# Designing a minibinder against a BrnT family toxin

The target, a bacterial BrnT family toxin: MTRHSKKRLFPEPIEFDWDEGNADKNWIRHHVSQNEAEFVFFNEPKFVFNDATHSKNEKRFVCLGKTRQGRHLFVSFIIREQKIRVISARDMTTKEHQEFDKYEKENS

The starting binder, 79 residues long: QPKLFMFLFDSKEEAEKVLKKLKEEFGDYLEKGKIEIQIHGDKEPFVDFEGKPKVLMSVVVSEDFPEEDIEKIYEIVDN

The two are predicted to dock like this:
């Protein structure tokens, strides 16, 4: 049964692509676990937009959101083989955190 | 585990029309917190693979959200 529409860029329901190439790097670099990075996508509020810093053939996206414990994360990702592939997951910078708080206030 | 859906619309007006329909269909679920719907803000427009600006809507449903009601979400989004 087909459940997808022309209005969909992202896989639905969301599934994640973890392999040797991305599984541990965010823990090593930023102490962000796979579970923390995934949780941000399910938690509200969150803000998803294009990563304007890239001009690659493969579009990158950003999700700004909070972990279960309230940690404010910046999660860079792509869509590959109909799954979300996390590229980078780190704490928000001060400026990103301020923008997130502004969006949260405006959209609550 | 909850389920997450993300939908793209050509305009905020189109997204708001869909949001209104979803609220009408699932009002009881909204009151119980079994569905959450967010239209992402105007200041950071989402851009599709072709560079065209879009409006993103996220929908989070609870683990026990019925499959038949998930199909209604798709029907409402698709028209």

The site on the toxin ran from a flexible-looking stretch around Leu9, Phe10 and Ile14, past helical Phe41 and Phe42, to a strand carrying Val48, with Tyr103 and Glu106 at one edge. The binder met it with three strands, a long loop and its helices.

Every structure and outcome here was computed, and none was measured. Each round mutated the best binder so far, which we will call the reference.

## The binder's strands

Round 1 changed leucine 4 to phenylalanine and leucine 56 to phenylalanine. Leu4 had rested on the target's Ile14, Phe41 and Phe42, and Leu56 on its Phe10 and Val48. The pair ranked far worse. No reliable pose emerged, so crowding by the larger rings is only a guess.

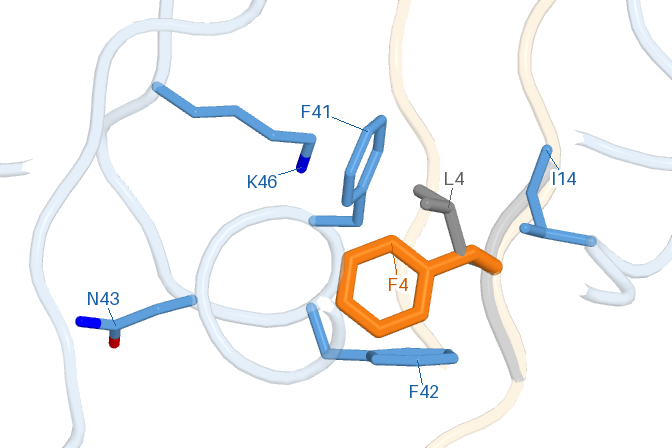
Leucine 4 to phenylalanine, overlaid on the earlier pose near target Ile14, Phe41 and Phe42, with the old side chain gray, the new one orange and target residues blue. The close-ups each come from a single predicted structure, whose polar contacts are dashed; only those that persist from model to model count as bonds in the text.

Round 2 took glutamine 38 to leucine and valine 47 to isoleucine. Both had made hydrogen bonds, Gln38 to the backbone of target Lys46 and Val47 through its own backbone to target Asn50. The predicted effect was negative. The pose was uncertain, though leucine's inability to replace the glutamine's bond may have mattered.

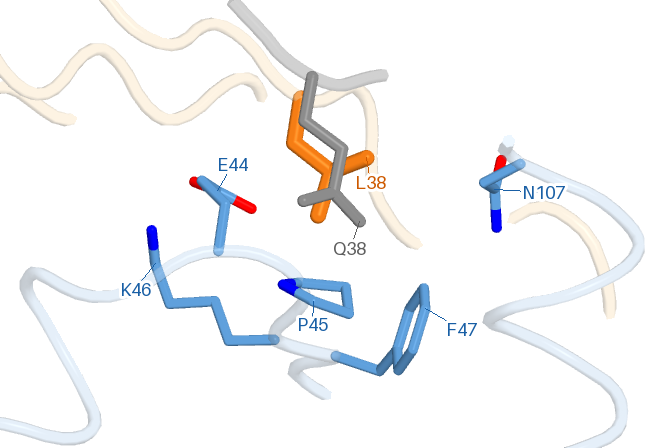
Glutamine 38 to leucine, near target Pro45 and Lys46.

In round 3 came methionine 6 to phenylalanine and glutamate 36 to lysine. Met6 had touched target Phe10, while Glu36 sat against a like charge, target Glu44. This was expected to enhance affinity, and it became the reference. Phe6 reached target Ile14 as well as Phe10, and Lys36 stayed beside Glu44. Fuller hydrophobic packing, relief of repulsion, or both could explain the gain.

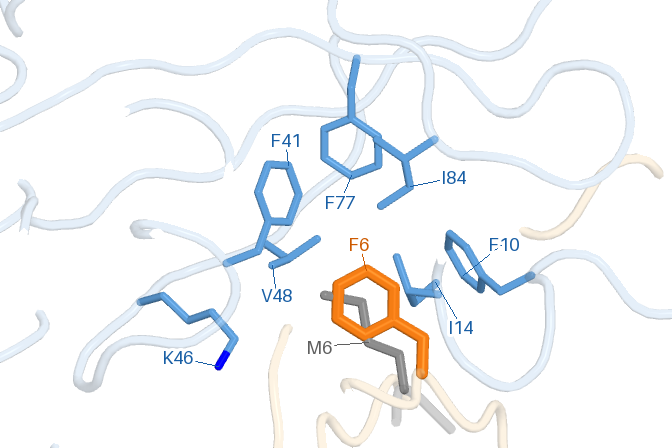
Methionine 6 to phenylalanine, with target Phe10, Ile14 and Phe41.

Round 4 paired phenylalanine 5 to leucine with phenylalanine 49 to isoleucine. The first ring had lain on the target's Glu12 and Pro13, the second on its Leu9 and Lys59. The variant was predicted to be strongly deleterious. Without a trustworthy pose, we cannot say which contacts suffered.

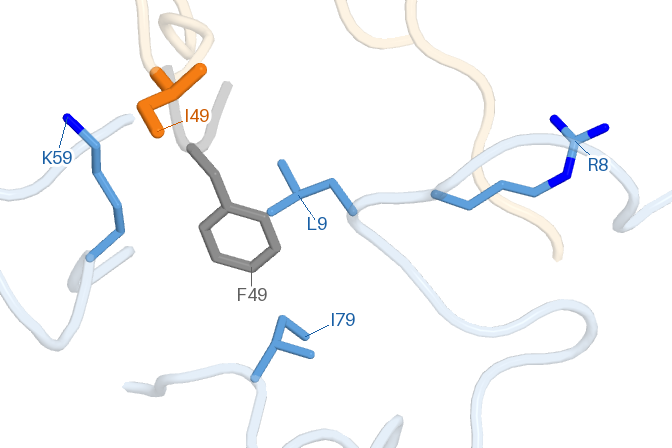
Phenylalanine 49 to isoleucine, overlaid on the earlier pose near target Leu9 and Lys59.

## The long loop and its surroundings

Round 5 changed histidine 40 to glutamine and glutamate 44 to alanine. His40 had leaned on target Lys46, and the binder's Glu44 had no lasting partner. The result ranked better and was carried forward. In a shifted pose, Gln40 lay against target Phe47 and hydrogen-bonded to the backbone of Val48, while Ala44 met target Phe49 and Tyr103. A small, uncharged residue plausibly let the loop settle against those rings.

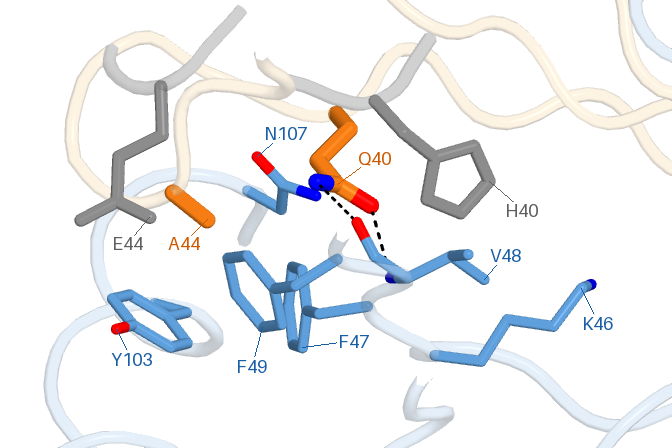
Histidine 40 to glutamine and glutamate 44 to alanine, with target Phe47, Val48, Phe49 and Tyr103.

Round 6 combined phenylalanine 46 to methionine with valine 77 to asparagine. Phe46 had nestled among the target's Leu9, Val48, Phe49 and Phe61, and Val77 had touched its Lys7. The predicted effect was strongly negative. The binder docked differently, with Met46 near target Val62, Leu64 and Phe74, which suggests that the ring had helped fix the pose.

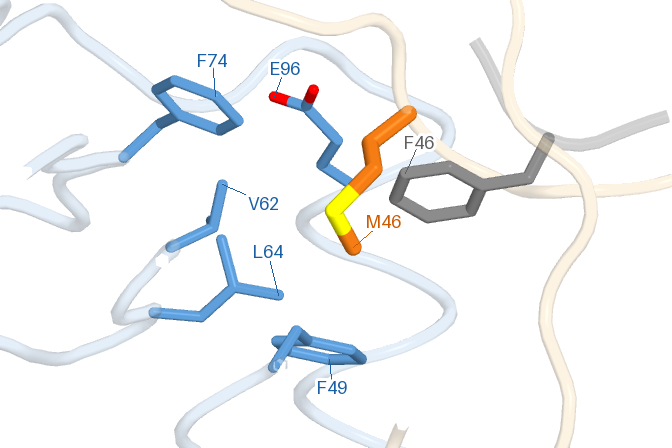
Phenylalanine 46 to methionine, with the old binder overlaid on the new pose near target Val62, Leu64 and Phe74.

Round 7 brought phenylalanine 6 to tyrosine, proline 45 to asparagine, serine 58 to valine and aspartate 78 to tryptophan. Phe6 had sat among the target's Leu9, Phe10, Ile14, Lys46 and Val48, and Pro45 had grazed its Phe49. Ser58 had hydrogen-bonded to target Lys46, and Asp78 to target Ser5. Together they were expected to reduce affinity sharply. In a different pose, Tyr6 moved to target Phe49 and Tyr103, and Val58 had no stable contact. No single mutation could be blamed.

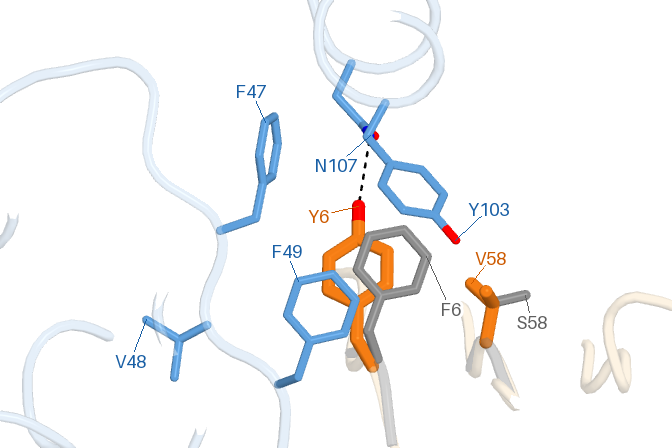
Phenylalanine 6 to tyrosine and serine 58 to valine, with the old binder overlaid on the new pose near target Phe49 and Tyr103.

Round 8 enlarged alanine 44 to tyrosine and valine 60 to phenylalanine. Ala44 had touched the target's Phe49 and Tyr103, and Val60 its Phe42. The variant ranked much worse. Tyr44 gained a hydrogen bond to target Glu106, but Phe60 only brushed Phe42, and the binder's Phe46 lost target Phe49. The extra bulk may have disturbed the neighbouring packing.

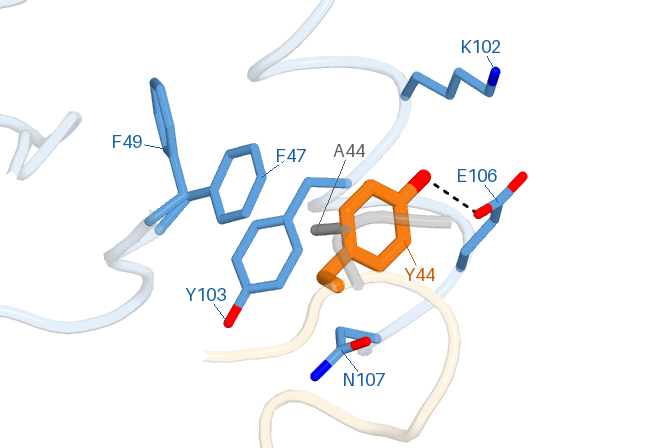
Alanine 44 to tyrosine, with target Phe47, Tyr103 and Glu106.

## The hydrophobic patches and their polar edges

Round 9 introduced leucine 4 to lysine, phenylalanine 6 to tyrosine, phenylalanine 46 to histidine and serine 58 to asparagine. Leu4 had covered target Phe41 and Phe42, both binder rings had touched target Leu9 and Val48, and Ser58 had bonded to target Lys46. This was predicted to be highly damaging. No dependable pose was found, perhaps because polar groups now faced greasy surfaces.

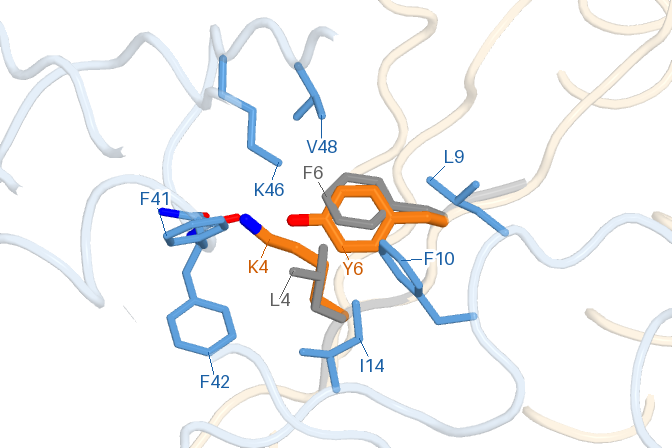
Phenylalanine 6 to tyrosine and leucine 4 to lysine, overlaid on the earlier pose near target Phe10, Ile14, Phe41 and Phe42.

Round 10 returned glutamine 40 to histidine, alongside phenylalanine 49 to glutamate and aspartate 78 to glutamate. Gln40 had contacted the target's Phe47 and Val48, the binder's Phe49 its Asn50, Lys59 and Phe61, and Asp78 its Ser5. A large reduction in affinity was expected. His40 kept the bond to Val48, and Glu78 formed a salt bridge with target Arg8, but Glu49 found no partner. The lost nonpolar packing was a likely cost.

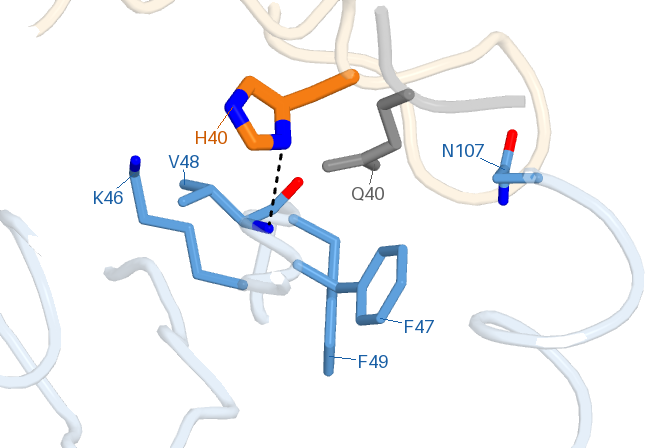
Glutamine 40 to histidine, with target Lys46, Phe47 and Val48.

Round 11 joined phenylalanine 6 to tyrosine with valine 77 to glutamate. Phe6 had occupied the patch around target Phe10 and Ile14, and Val77 had rested on target Lys7. The pair ranked far worse. Tyr6 stayed in the patch but lost Ile14, so its hydroxyl may have fitted poorly there. Glu77 paired with target Arg8, while the binder's Glu14 lost its salt bridge to Lys7.

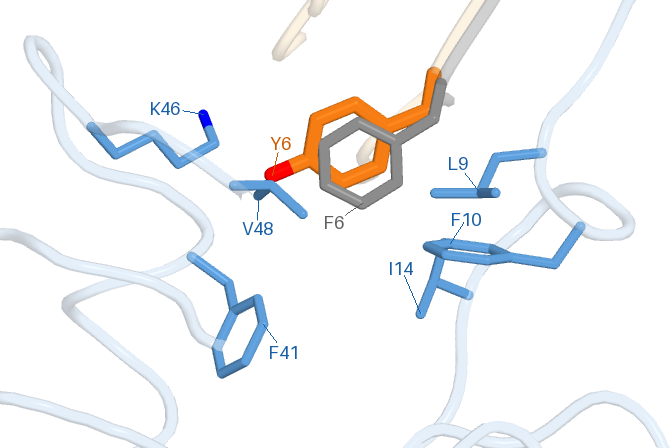
Phenylalanine 6 to tyrosine, with target Leu9, Phe10 and Ile14.

In round 12 the mutations were isoleucine 39 to leucine, proline 45 to lysine and phenylalanine 49 to leucine. Ile39's backbone had bonded to target Asn107, Pro45 had grazed target Phe49, and the binder's Phe49 had touched target Asn50, Lys59 and Phe61. The set was predicted to be beneficial and became the reference. Positions 39 and 45 kept their contacts, while Leu49 exchanged Asn50 for target Leu9. Evidently a ring was not required there, and leucine's shape may fit better than the isoleucine of round 4.

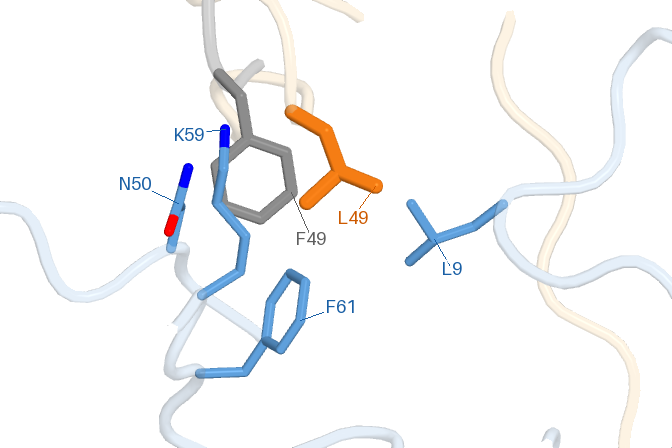
Phenylalanine 49 to leucine, with target Leu9, Lys59 and Phe61.

Round 13 changed phenylalanine 5 to leucine, glycine 41 to valine and serine 58 to asparagine. They had contacted the target's Pro13, Asn107 and Lys46, respectively. The predicted effect was severely negative. Leu5 left Pro13 for target Arg8 and Glu12. Val41 and Asn58 kept their hydrogen bonds, but the binder's Leu39 lost its bond to Asn107. Removing the ring from the proline, or crowding the loop, may have been responsible.

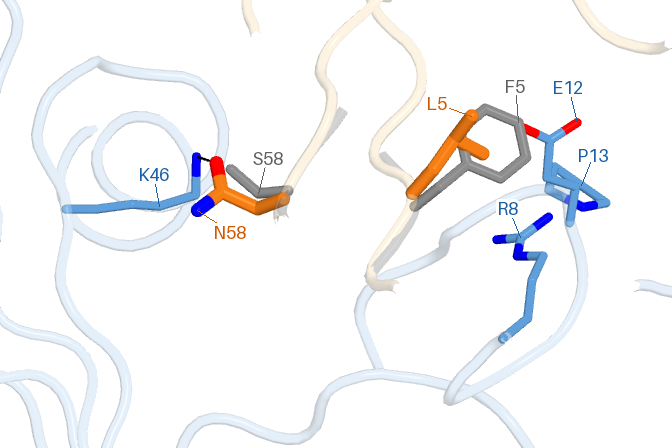
Phenylalanine 5 to leucine and serine 58 to asparagine, with target Glu12, Pro13 and Lys46.

Round 14 combined phenylalanine 6 to tyrosine, phenylalanine 46 to serine and aspartate 78 to glycine. The two rings had shared target Leu9 and Val48, and Asp78 had bonded to target Ser5. The combination was predicted to be very deleterious. Its pose was unresolved, though serine could hardly have filled the space left by Phe46.

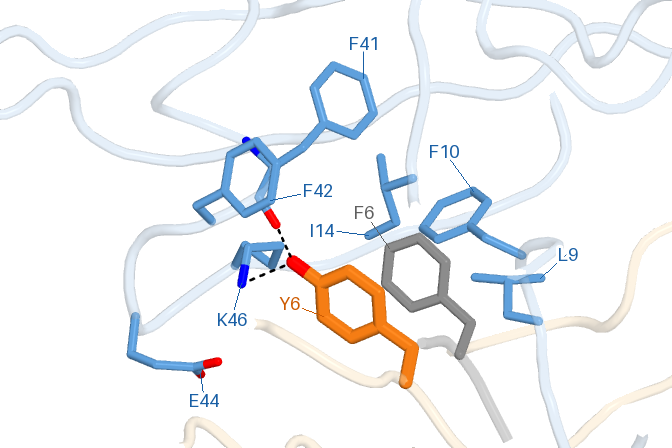
Phenylalanine 6 to tyrosine, near target Phe10, Ile14 and Phe41.

## The loop, the sheet and the C-terminal helix

Round 15 made glycine 41 to serine, valine 55 to isoleucine, leucine 56 to isoleucine and glutamate 63 to proline. Gly41's backbone had bonded to target Asn107 and Leu56 had touched target Val48, while the other two had no regular contact. This was predicted to be advantageous and was adopted. The mutated positions kept the same partners, so their contacts did not explain the gain. Elsewhere, Phe46 reached target Asn50 and Asp78 formed a salt bridge with target Arg3, possibly reflecting a subtle repositioning.

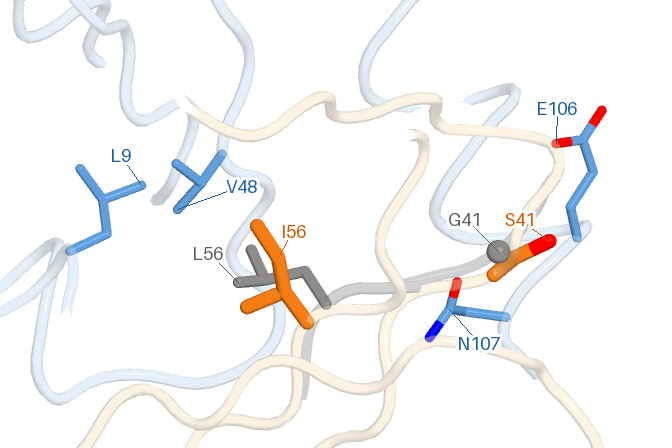
Glycine 41 to serine and leucine 56 to isoleucine, with target Val48 and Asn107.

Round 16 took phenylalanine 46 to threonine and aspartate 78 to glutamate. Phe46 had been surrounded by the target's Leu9, Phe10, Val48, Phe49, Asn50 and Phe61, and Asp78 had paired with its Arg3 and Arg8. Affinity was expected to fall steeply. Thr46 only skimmed the pocket, probably being too small for it, and Glu78 retained just Arg8.

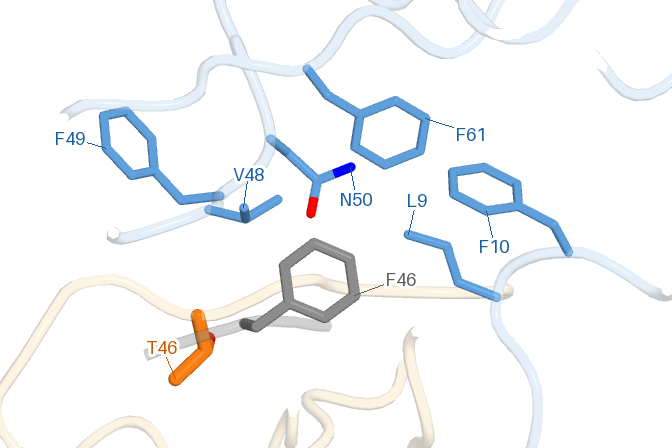
Phenylalanine 46 to threonine, with target Leu9, Val48, Phe49 and Phe61.

Round 17 changed proline 2 to leucine, leucine 4 to phenylalanine, glutamine 38 to asparagine and valine 47 to leucine. Pro2 and Leu4 had shared target Phe42, while Gln38 and Val47 had bonded to target Lys46 and Asn50, respectively. The variant ranked far below the reference. Phe4 reached further, to target Phe10, Phe16 and Ile84, but the pose shifted, and the binder's Lys3 and Phe5 left target Pro13. The larger ring may have displaced its own strand.

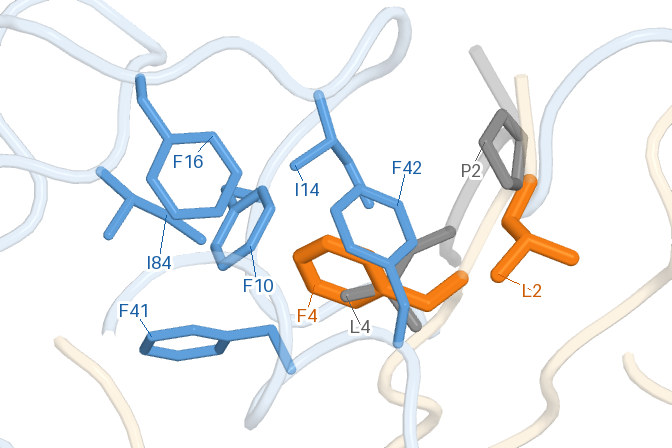
Leucine 4 to phenylalanine and proline 2 to leucine, with target Ile14, Phe16, Phe42 and Ile84.

Round 18 paired phenylalanine 5 to valine with aspartate 78 to asparagine. Phe5 had covered the target's Glu12 and Pro13, and Asp78 had engaged its Arg3 and Arg8. The pair was predicted to be badly damaging. The pose moved, Val5 kept only Pro13, and neutral Asn78 lost the salt bridges. Either loss could have contributed.

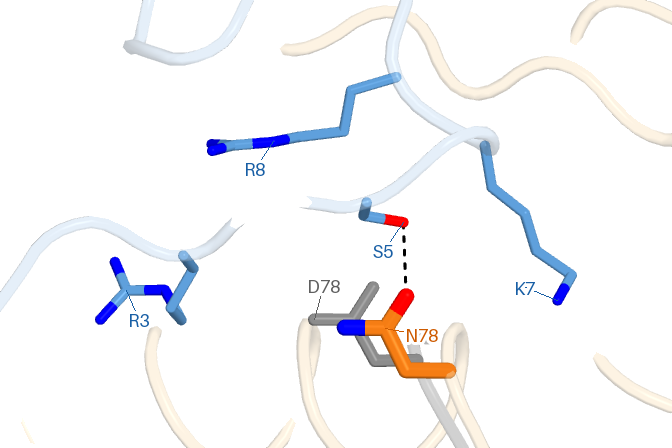
Aspartate 78 to asparagine, with target Arg3, Ser5, Lys7 and Arg8.

## What this target wants

The best design was the reference from round 15, which also carried the mutations of rounds 3, 5 and 12. It ranked far better than the start, with a confidently predicted interface.

Its sequence: QPKLFFFLFDSKEEAEKVLKKLKEEFGDYLEKGKIKIQLQSDKAKFVDLEGKPKIIMSVVVSPDFPEEDIEKIYEIVDN

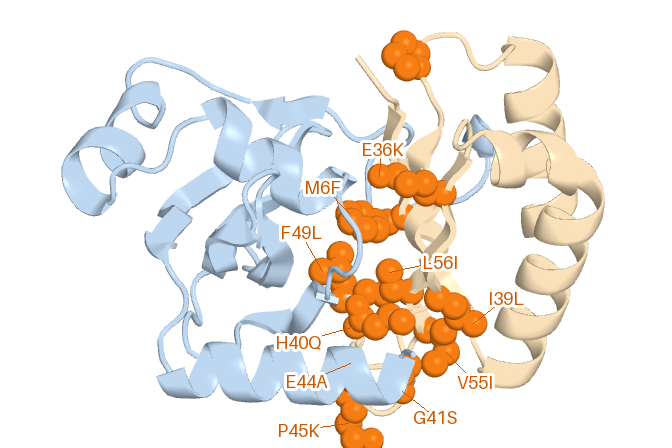
The final complex, with the target pale blue, the binder pale orange and side chains that differ from the start as orange spheres.

Mutations always came in groups, so each preference is an inference. The predictions favor a hydrophobic centre, with binder Phe6 against target Phe10, Ile14 and Val48, and binder Phe46 among target Leu9, Val48, Phe49 and Phe61. Beside these, they favor leucine at position 4 against target Phe41 and Phe42, a ring at 5 over target Pro13, and leucine at 49 against target Leu9 and Lys59.

Around that centre, they favor glutamines at 38 and 40 to bond with the target's backbone, and small residues at 41, 44 and 58. Lysine at 36 avoided a like charge near target Glu44, and aspartate at 78 complemented target Arg3 and Arg8.

The predictions argue against tyrosine at 6, smaller or polar replacements at 46, loss of the ring at 5, a charge at 4 or glutamate at 49, and added aromatic bulk at 4, 44, 56 or 60.